An antibody Fv against a cupin type-2 domain-containing protein

An arginine on a loop of the target, a cupin type-2 domain-containing protein, is the most distinctive residue of this site: four VH residues of the starting Fv gather around it. Every structure and binding effect described here comes from computation, and none has been measured.

Target sequence: MADGGMTVTKFESKSHNNPDEVRSPDKTRVEVVRLPGFTLGRLNMEPGWKWSECVKPVVKTDSCQVSHVGYVVSGTLTVKMNDGTQKTFEPGTSYTIPPGHDAWVEGNERFVCIEVMSAEQFAKPA

Starting Fv: VH: QVQLQQSDAELVKPGASVKISCKASGYSISNLFIHWAKQKPEQGLEWIGYIDPLDGITKYNEKFKGKATLTADKSSSTAYMQLNSLTSEDSAVYFCKRQSGDHWGQGTTLTVSS VL: DIQMTQSPASLSVSVGETVTITCRASENIYNYLAWYQQKQGKSPQLLVYAADNLADGVPSRFSGSGSGTQYSLKINSLQSEDFGSYYCQHTWLNTHTFGGGTRLEIK

In silico complex, binder last:
Amino acid sequence: MADGGMTVTKFESKSHNNPDEVRSPDKTRVEVVRLPGFTLGRLNMEPGWKWSECVKPVVKTDSCQVSHVGYVVSGTLTVKMNDGTQKTFEPGTSYTIPPGHDAWVEGNERFVCIEVMSAEQFAKPA
Amino acid sequence: QVQLQQSDAELVKPGASVKISCKASGYSISNLFIHWAKQKPEQGLEWIGYIDPLDGITKYNEKFKGKATLTADKSSSTAYMQLNSLTSEDSAVYFCKRQSGDHWGQGTTLTVSS
Amino acid sequence: DIQMTQSPASLSVSVGETVTITCRASENIYNYLAWYQQKQGKSPQLLVYAADNLADGVPSRFSGSGSGTQYSLKINSLQSEDFGSYYCQHTWLNTHTFGGGTRLEIK
């Protein structure tokens, strides 16, 4: 793991409105953008979204096994770890989520987040 | 109860344009995407594209670029598809549906007749 | 774009028989496959999502299976209300292509 230094050698941009890859499990849209050395995802989850109902059917694991690092743009997400620990993320929150969890959208607003590292793996079967 | 209600059948002349509506009820249309499909008589389904009604972002099947234009109006909870430069090849039933496929509109029959 | 090849194009069968319909994708679609039933003059109705999950209210005589590029819909003990057309659709990535359809008719 780098000690906080990073070298970027190319001046590039790409909009998540025209992503490199899209994954759309039930009530979900993951917009993947690949930049030099980095993959970013913009994740969209509809109200009523729950990982175990919407994503589990395609990935077929007992719980989400992806490591997440992210930032909440809008909406509210509750995450429950397999050990029962639970946190709720609101707009403006940065978060990390280790493997072994379920999650669901709270309220009637679409949940939108930006994630780093997880976007290659999320909602894609092994 | 989720429902997608489409506009009535249309009979139009070649070269004209038509705008088909798809009104959502029982949920907020802004939550995620509306897709459109075409079905010619006695033929299969053909995917046209989608729109995110929240911000108007669209994606089209290449076959329909320039033919179809998707829009949405959040305040009326209605998605629209405009078809331009109509020919007899555009005669079909057109459906809207939610992205998950759990709810479809009833279909709108378009007949292009000279 | 990912091409979907659905077979057979039509079947003529009797009530009580078991039917299997297949879809083959031109590349891996990672279980992002739906099956629809369409009665004549009606909208399609979702039967199966994510390859093998039955939609709410769908009878257990329907089942989906498969992975990778090969997927199947099976109807056990076919009932009179099961006649009609069936379509697969992949929902992987940006484009969501339908298979060519299967017409299921009474023998």

Residues are numbered sequentially along each chain, not by an antibody scheme. Binder residues carry VH or VL, and all others belong to the target.

The arginine is Arg110. It forms a salt bridge with VH Asp52, lies against VH Leu54, and hydrogen-bonds to VH Ser30 and VH Asn31 through backbone contacts. A second arginine, Arg29, meets VH Phe33 and VH Tyr50. VL covers the stretch from Glu21 to Pro25, the helical Pro57 and Val58, and the tail from Ala123 to Pro125. Each candidate is compared with the parent, meaning the best design so far.

Here's what VH F33A does to this binder: it sharply lowers predicted affinity. In the parent, this CDR-H1 ring rests against Arg29, and with alanine the complex cannot be modelled with confidence. An aromatic face suits the flat, charged end of arginine, and a methyl group probably leaves that surface uncovered.

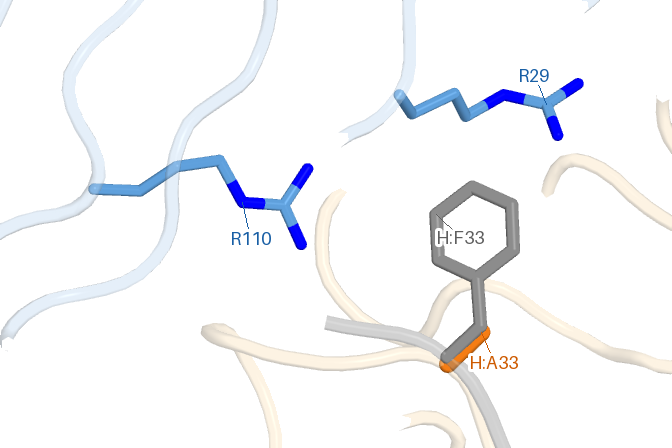
VH F33A laid onto the parent's pose near Arg29 and Arg110, with the old side chain gray, the new one orange and target residues blue. Throughout, dashed lines are the polar contacts of just the one model drawn; only those that persist from model to model count as bonds in the text.

For the candidate VL I29V + W92F, predicted affinity is higher than the parent's. VL position 29, in CDR-L1, makes no lasting target contact with either side chain. In CDR-L3, VL Trp92 lies against Arg23 and Lys124, whereas the smaller phenylalanine lies against Glu21. VH Gln99 gains a hydrogen bond to Arg29, while VL Tyr49 leaves Pro57 and VL Leu93 loses its backbone hydrogen bond with Val22. The interface may be settling differently around the smaller ring, but neither swap can be credited alone. Both carry forward into the new parent.

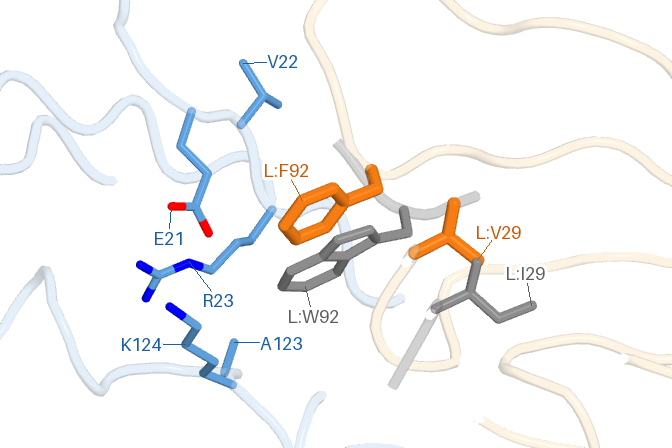
VL I29V + W92F, shown with Glu21, Val22, Arg23, Ala123 and Lys124.

The thing to know about VL Y32T is that it is predicted to weaken the interaction greatly. The parent's CDR-L1 tyrosine touches Arg23, Ser24, Pro25 and Val58, and hydrogen-bonds to the backbone of Ala123, joining three separate stretches of the target. The candidate has no reliable pose. Threonine keeps a hydroxyl but is probably too short to span these partners.

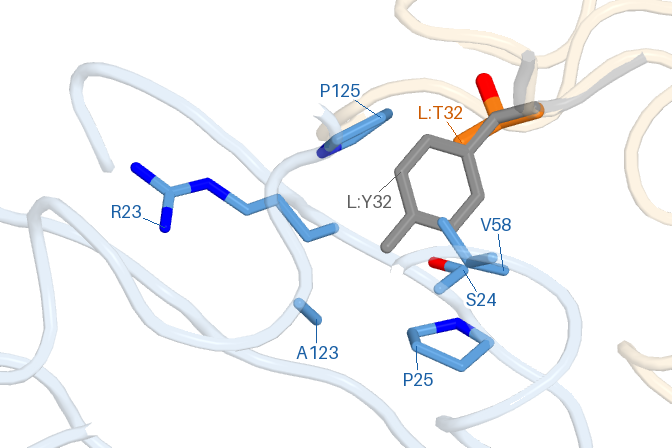
VL Y32T laid onto the parent's pose among Arg23, Ser24, Pro25, Val58, Ala123 and Pro125.

Here's what VL Y30Q does: it lowers computed affinity by a wide margin. VL Tyr30, also in CDR-L1, sits against Lys124 and Pro125, and the glutamine version finds no convincing placement. A broad ring likely covers proline and the carbon chain of lysine better than a flexible amide can.

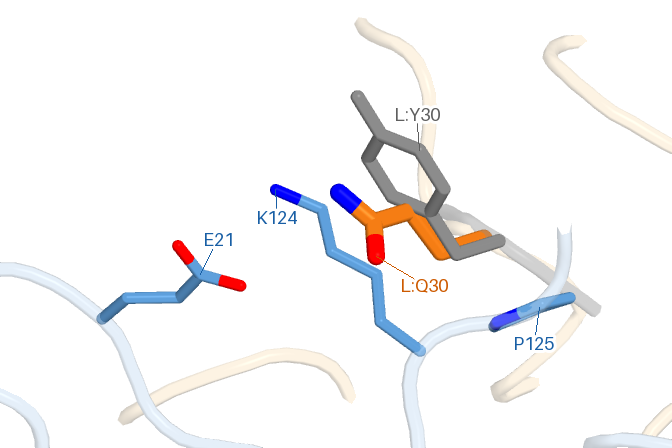
VL Y30Q laid onto the parent's pose beside Glu21, Lys124 and Pro125.

With VH F33W + VL A50S, predicted affinity falls far below the parent's. The first swap enlarges the ring on Arg29, and the second adds a hydroxyl to a CDR-L2 residue that only grazes Val58. The resulting pose is too uncertain to read contacts from. Tryptophan may be too bulky, or serine may suit its nonpolar neighbour poorly, and this pair cannot separate the two explanations.

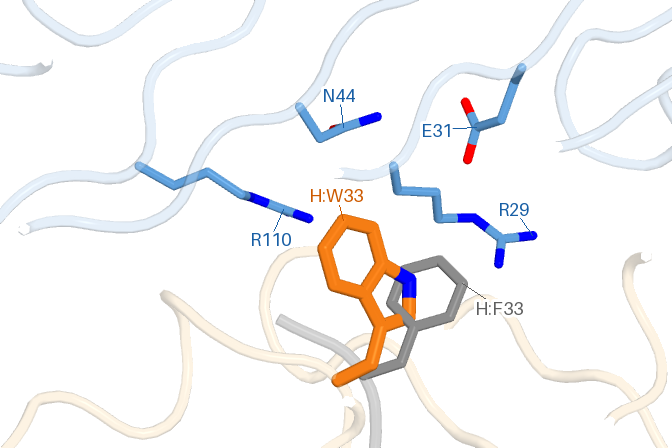
VH F33W, shown with Arg29, Glu31, Asn44 and Arg110.

The thing to know about VL A50R is that it greatly weakens the modelled interaction. The alanine's light touch on Val58 gives way to a complex with no dependable arrangement. A faint contact need not mean spare room: a long, charged side chain plausibly crowds the helical turn at Pro57 and Val58.

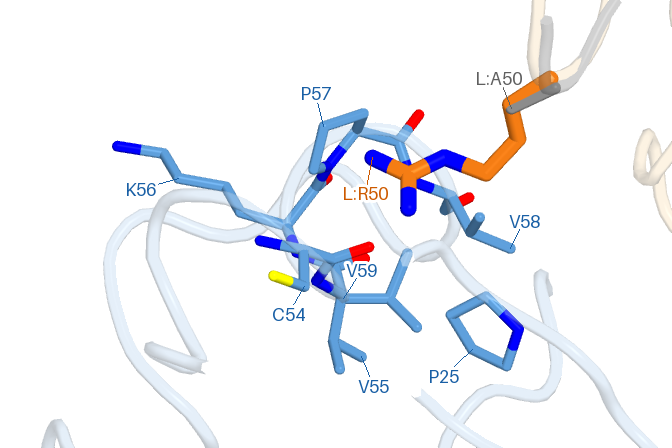
VL A50R laid onto the parent's pose near Pro25 and the stretch from Cys54 to Val59.

Here's what VH I57R does to the Fv: it cuts predicted affinity steeply. This CDR-H2 isoleucine leans on Asn17, and with arginine the binding geometry is unresolved. The swap brings extra length and positive charge to a loop that already faces Arg29 and Arg110, so repulsion is a reasonable guess.

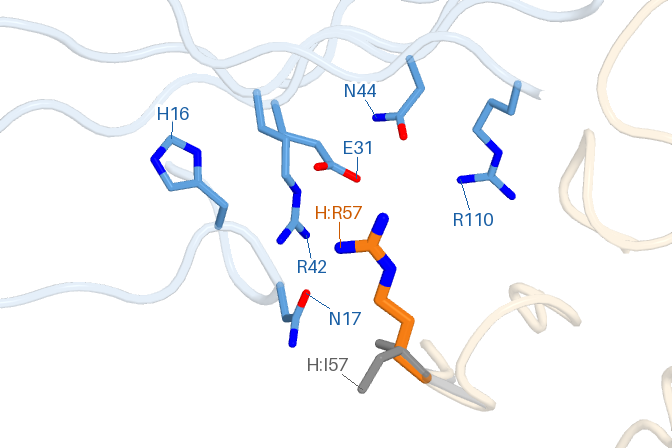
VH I57R laid onto the parent's pose near His16, Asn17, Glu31, Arg42, Asn44 and Arg110.

For VL Y32S, expected affinity is much lower than the parent's. No trustworthy pose replaces the tyrosine's contacts with Arg23 through Pro25, Val58 and Ala123. Serine echoes threonine here, suggesting that a hydroxyl is of little use without the ring that positions it and supplies the packing surface.

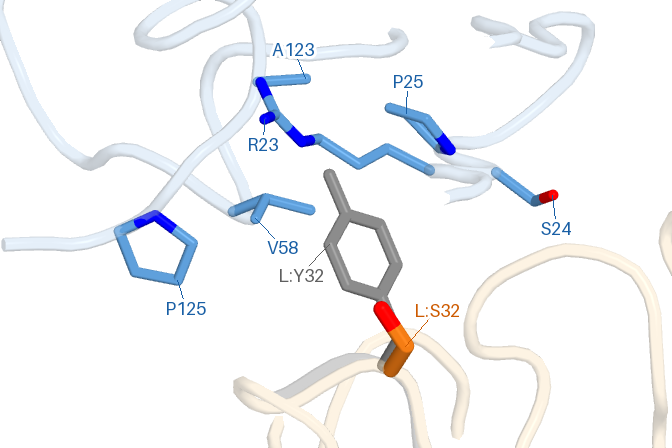
VL Y32S laid onto the parent's pose among Arg23, Ser24, Pro25, Val58, Ala123 and Pro125.

The thing to know about VH Y50S + VL Y32L is that the pair is predicted to weaken binding severely. In the parent, VH Tyr50 of CDR-H2 both touches Arg29 and hydrogen-bonds to it. Serine has much less reach, while leucine at VL position 32 is hydrophobic but cannot make the side-chain bond to Ala123. The candidate cannot be placed confidently, and with a tyrosine gone from each chain, either loss could be responsible.

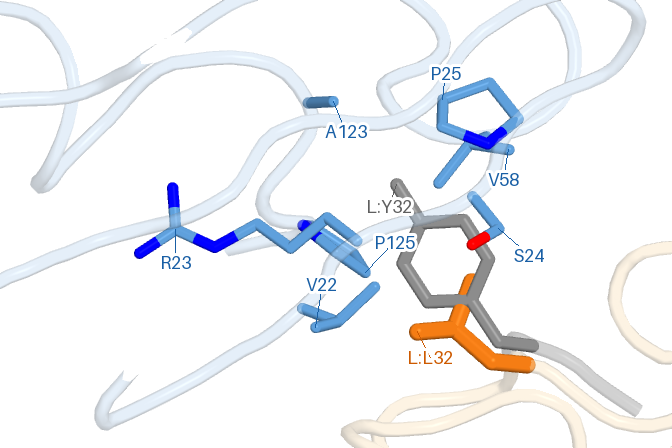
VL Y32L laid onto the parent's pose near Val22 through Pro25, Val58, Ala123 and Pro125.

Here's what VL N94R does: it brings predicted affinity down sharply. The parent's CDR-L3 asparagine fits against Pro19 and Val22 and hydrogen-bonds to Arg29. The arginine version yields no credible pose. A small amide can accept a hydrogen bond from Arg29, whereas another arginine would probably crowd and repel it.

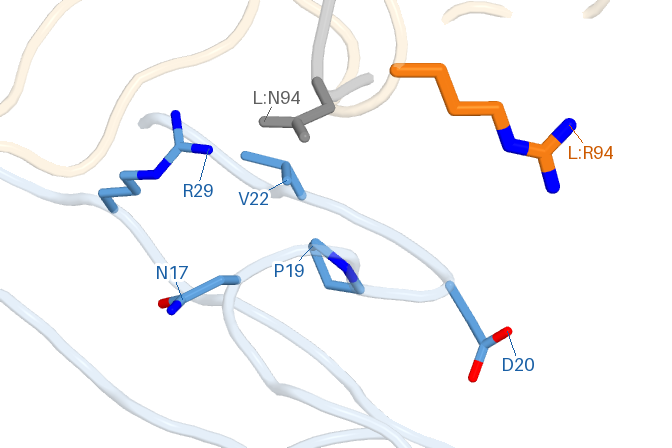
VL N94R laid onto the parent's pose beside Asn17, Pro19, Asp20, Val22 and Arg29.

For VL L93T, computed affinity is higher than the parent's. Leucine and threonine both just brush Val22, so the contacts at this CDR-L3 position do not explain the gain. A smaller, more polar, beta-branched residue might suit the loop's shape or exposure. The swap joins VL I29V + W92F in the new parent.

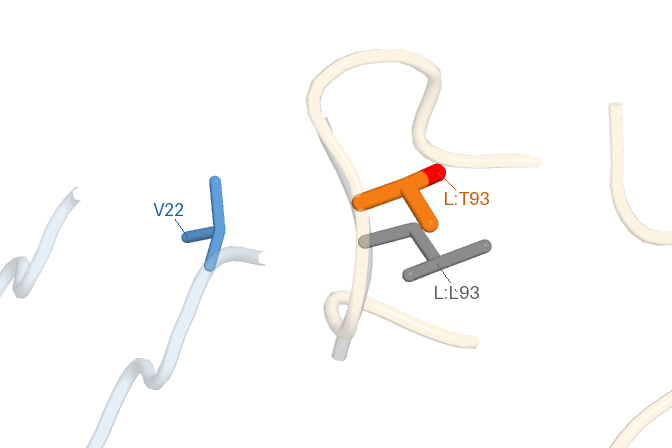
VL L93T, shown with Val22.

The thing to know about VH D52S is that it substantially weakens the predicted interaction. The CDR-H2 aspartate forms a salt bridge with Arg110, while serine holds no steady contact. Elsewhere, the parent's salt bridge from VH Arg98 to Glu46 disappears, as do the hydrogen bonds from VH Gln99 to Arg29 and between the backbones of VL Phe92 and Val22. VL Asn31 gains a hydrogen bond to the Val58 backbone and VL Ala50 settles against Pro57 and Val58, without making up the difference. The charge pair appears to help position the whole Fv.

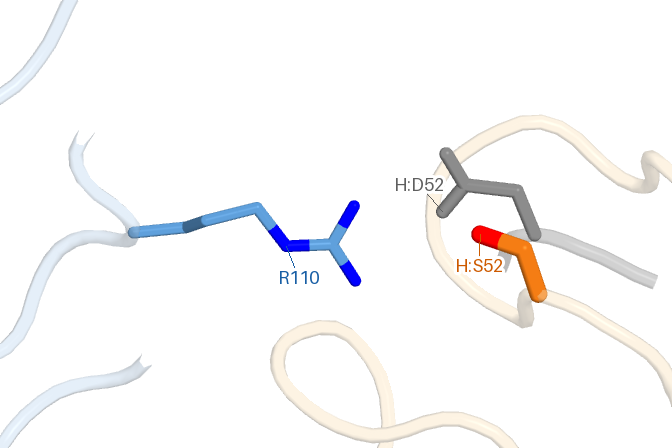
VH D52S, shown with Arg110.

Here's what VH L54E does to this binder: it lowers modelled affinity drastically. The CDR-H2 leucine lies against Arg110, and with glutamate no pose is well supported. An opposite charge looks attractive on paper, but Arg110 already pairs with VH Asp52. A second acid may crowd that charge while giving up nonpolar packing.

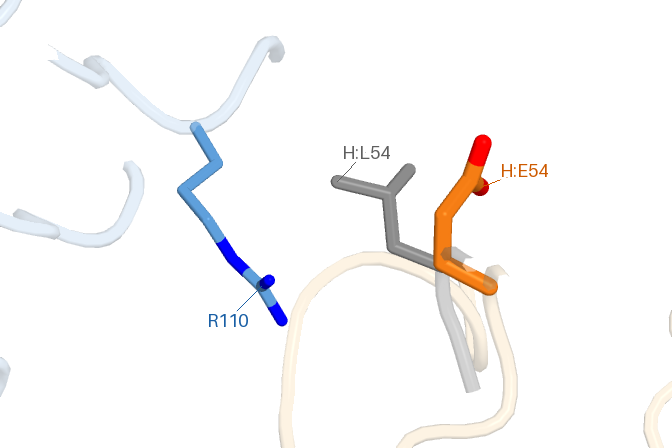
VH L54E, shown with Arg110.

With VH N31Q + VL Y32V, predicted affinity is far lower than the parent's. VH Asn31 in CDR-H1 touches Glu46 and Pro47 and makes a backbone hydrogen bond with Arg110. Glutamine lengthens it by one carbon, and valine removes the VL ring and its hydroxyl. The candidate's placement is uncertain. Given the earlier results at VL position 32, valine could account for the drop, leaving the effect of glutamine unknown.

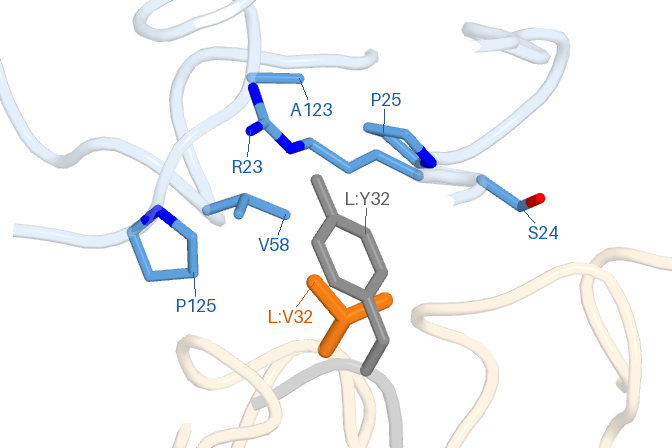
VL Y32V, shown with Arg23, Ser24, Pro25, Val58, Ala123 and Pro125.

The thing to know about VH L54Q + VL T91L is that the pair weakens the predicted interaction. VH Gln54 still lies against Arg110 and adds a hydrogen bond to it. In CDR-L3, VL Thr91 skims Val22 and Ser24, whereas leucine skims only Ser24. VL Phe92 picks up Arg23, but VL Asn94 loses a hydrogen bond to the Asn17 backbone. The cost could come from either swap, and the new bond to Arg110 does not offset it.

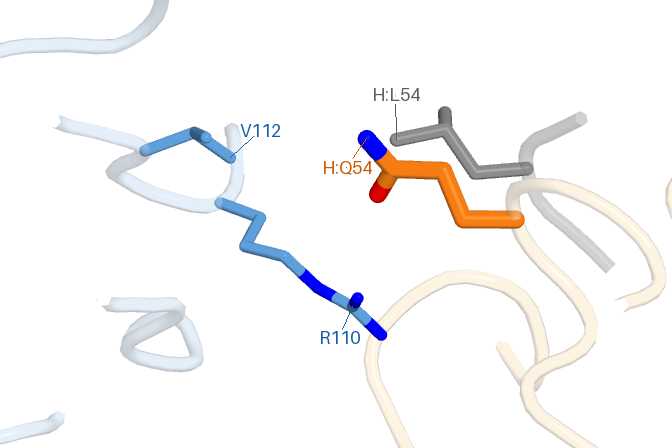
VH L54Q, shown with Arg110 and Val112.

The best design overall carries VL I29V + W92F + L93T, with VH unchanged. It is predicted to bind far better than the starting Fv, and its modelled interface is moderately confident.

Final Fv: VH: QVQLQQSDAELVKPGASVKISCKASGYSISNLFIHWAKQKPEQGLEWIGYIDPLDGITKYNEKFKGKATLTADKSSSTAYMQLNSLTSEDSAVYFCKRQSGDHWGQGTTLTVSS VL: DIQMTQSPASLSVSVGETVTITCRASENVYNYLAWYQQKQGKSPQLLVYAADNLADGVPSRFSGSGSGTQYSLKINSLQSEDFGSYYCQHTFTNTHTFGGGTRLEIK

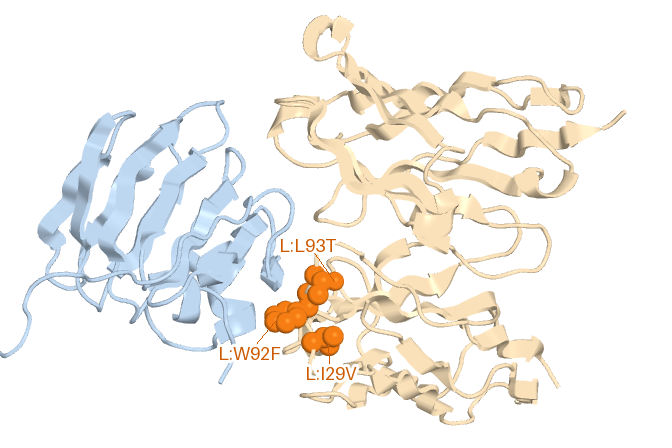
The whole final complex, with the target pale blue, the binder pale orange and side chains that differ from the start as orange spheres.

Against this target, the predictions favor a binder that surrounds both arginines. Arg110 is best served by an acid at VH position 52 with a nonpolar leucine at VH position 54. Arg29 takes the ring of VH Phe33 and the small amide of VL Asn94, with further hydrogen bonds from VH Tyr50 and VH Gln99, while VH Arg98 pairs with Glu46. On the other side, the models favor tyrosine at VL position 32 to link Pro25, Val58 and Ala123, and an aromatic ring at VL position 30 against Lys124.

The predicted gains come from modest reductions in size: threonine at VL position 93, and phenylalanine at VL position 92 together with valine at VL position 29. The predictions argue against stripping the rings from VH Phe33, VL Tyr30 or VL Tyr32, removing the charge of VH Asp52, adding an acid at VH position 54, or placing arginine at VH position 57 or VL positions 50 and 94.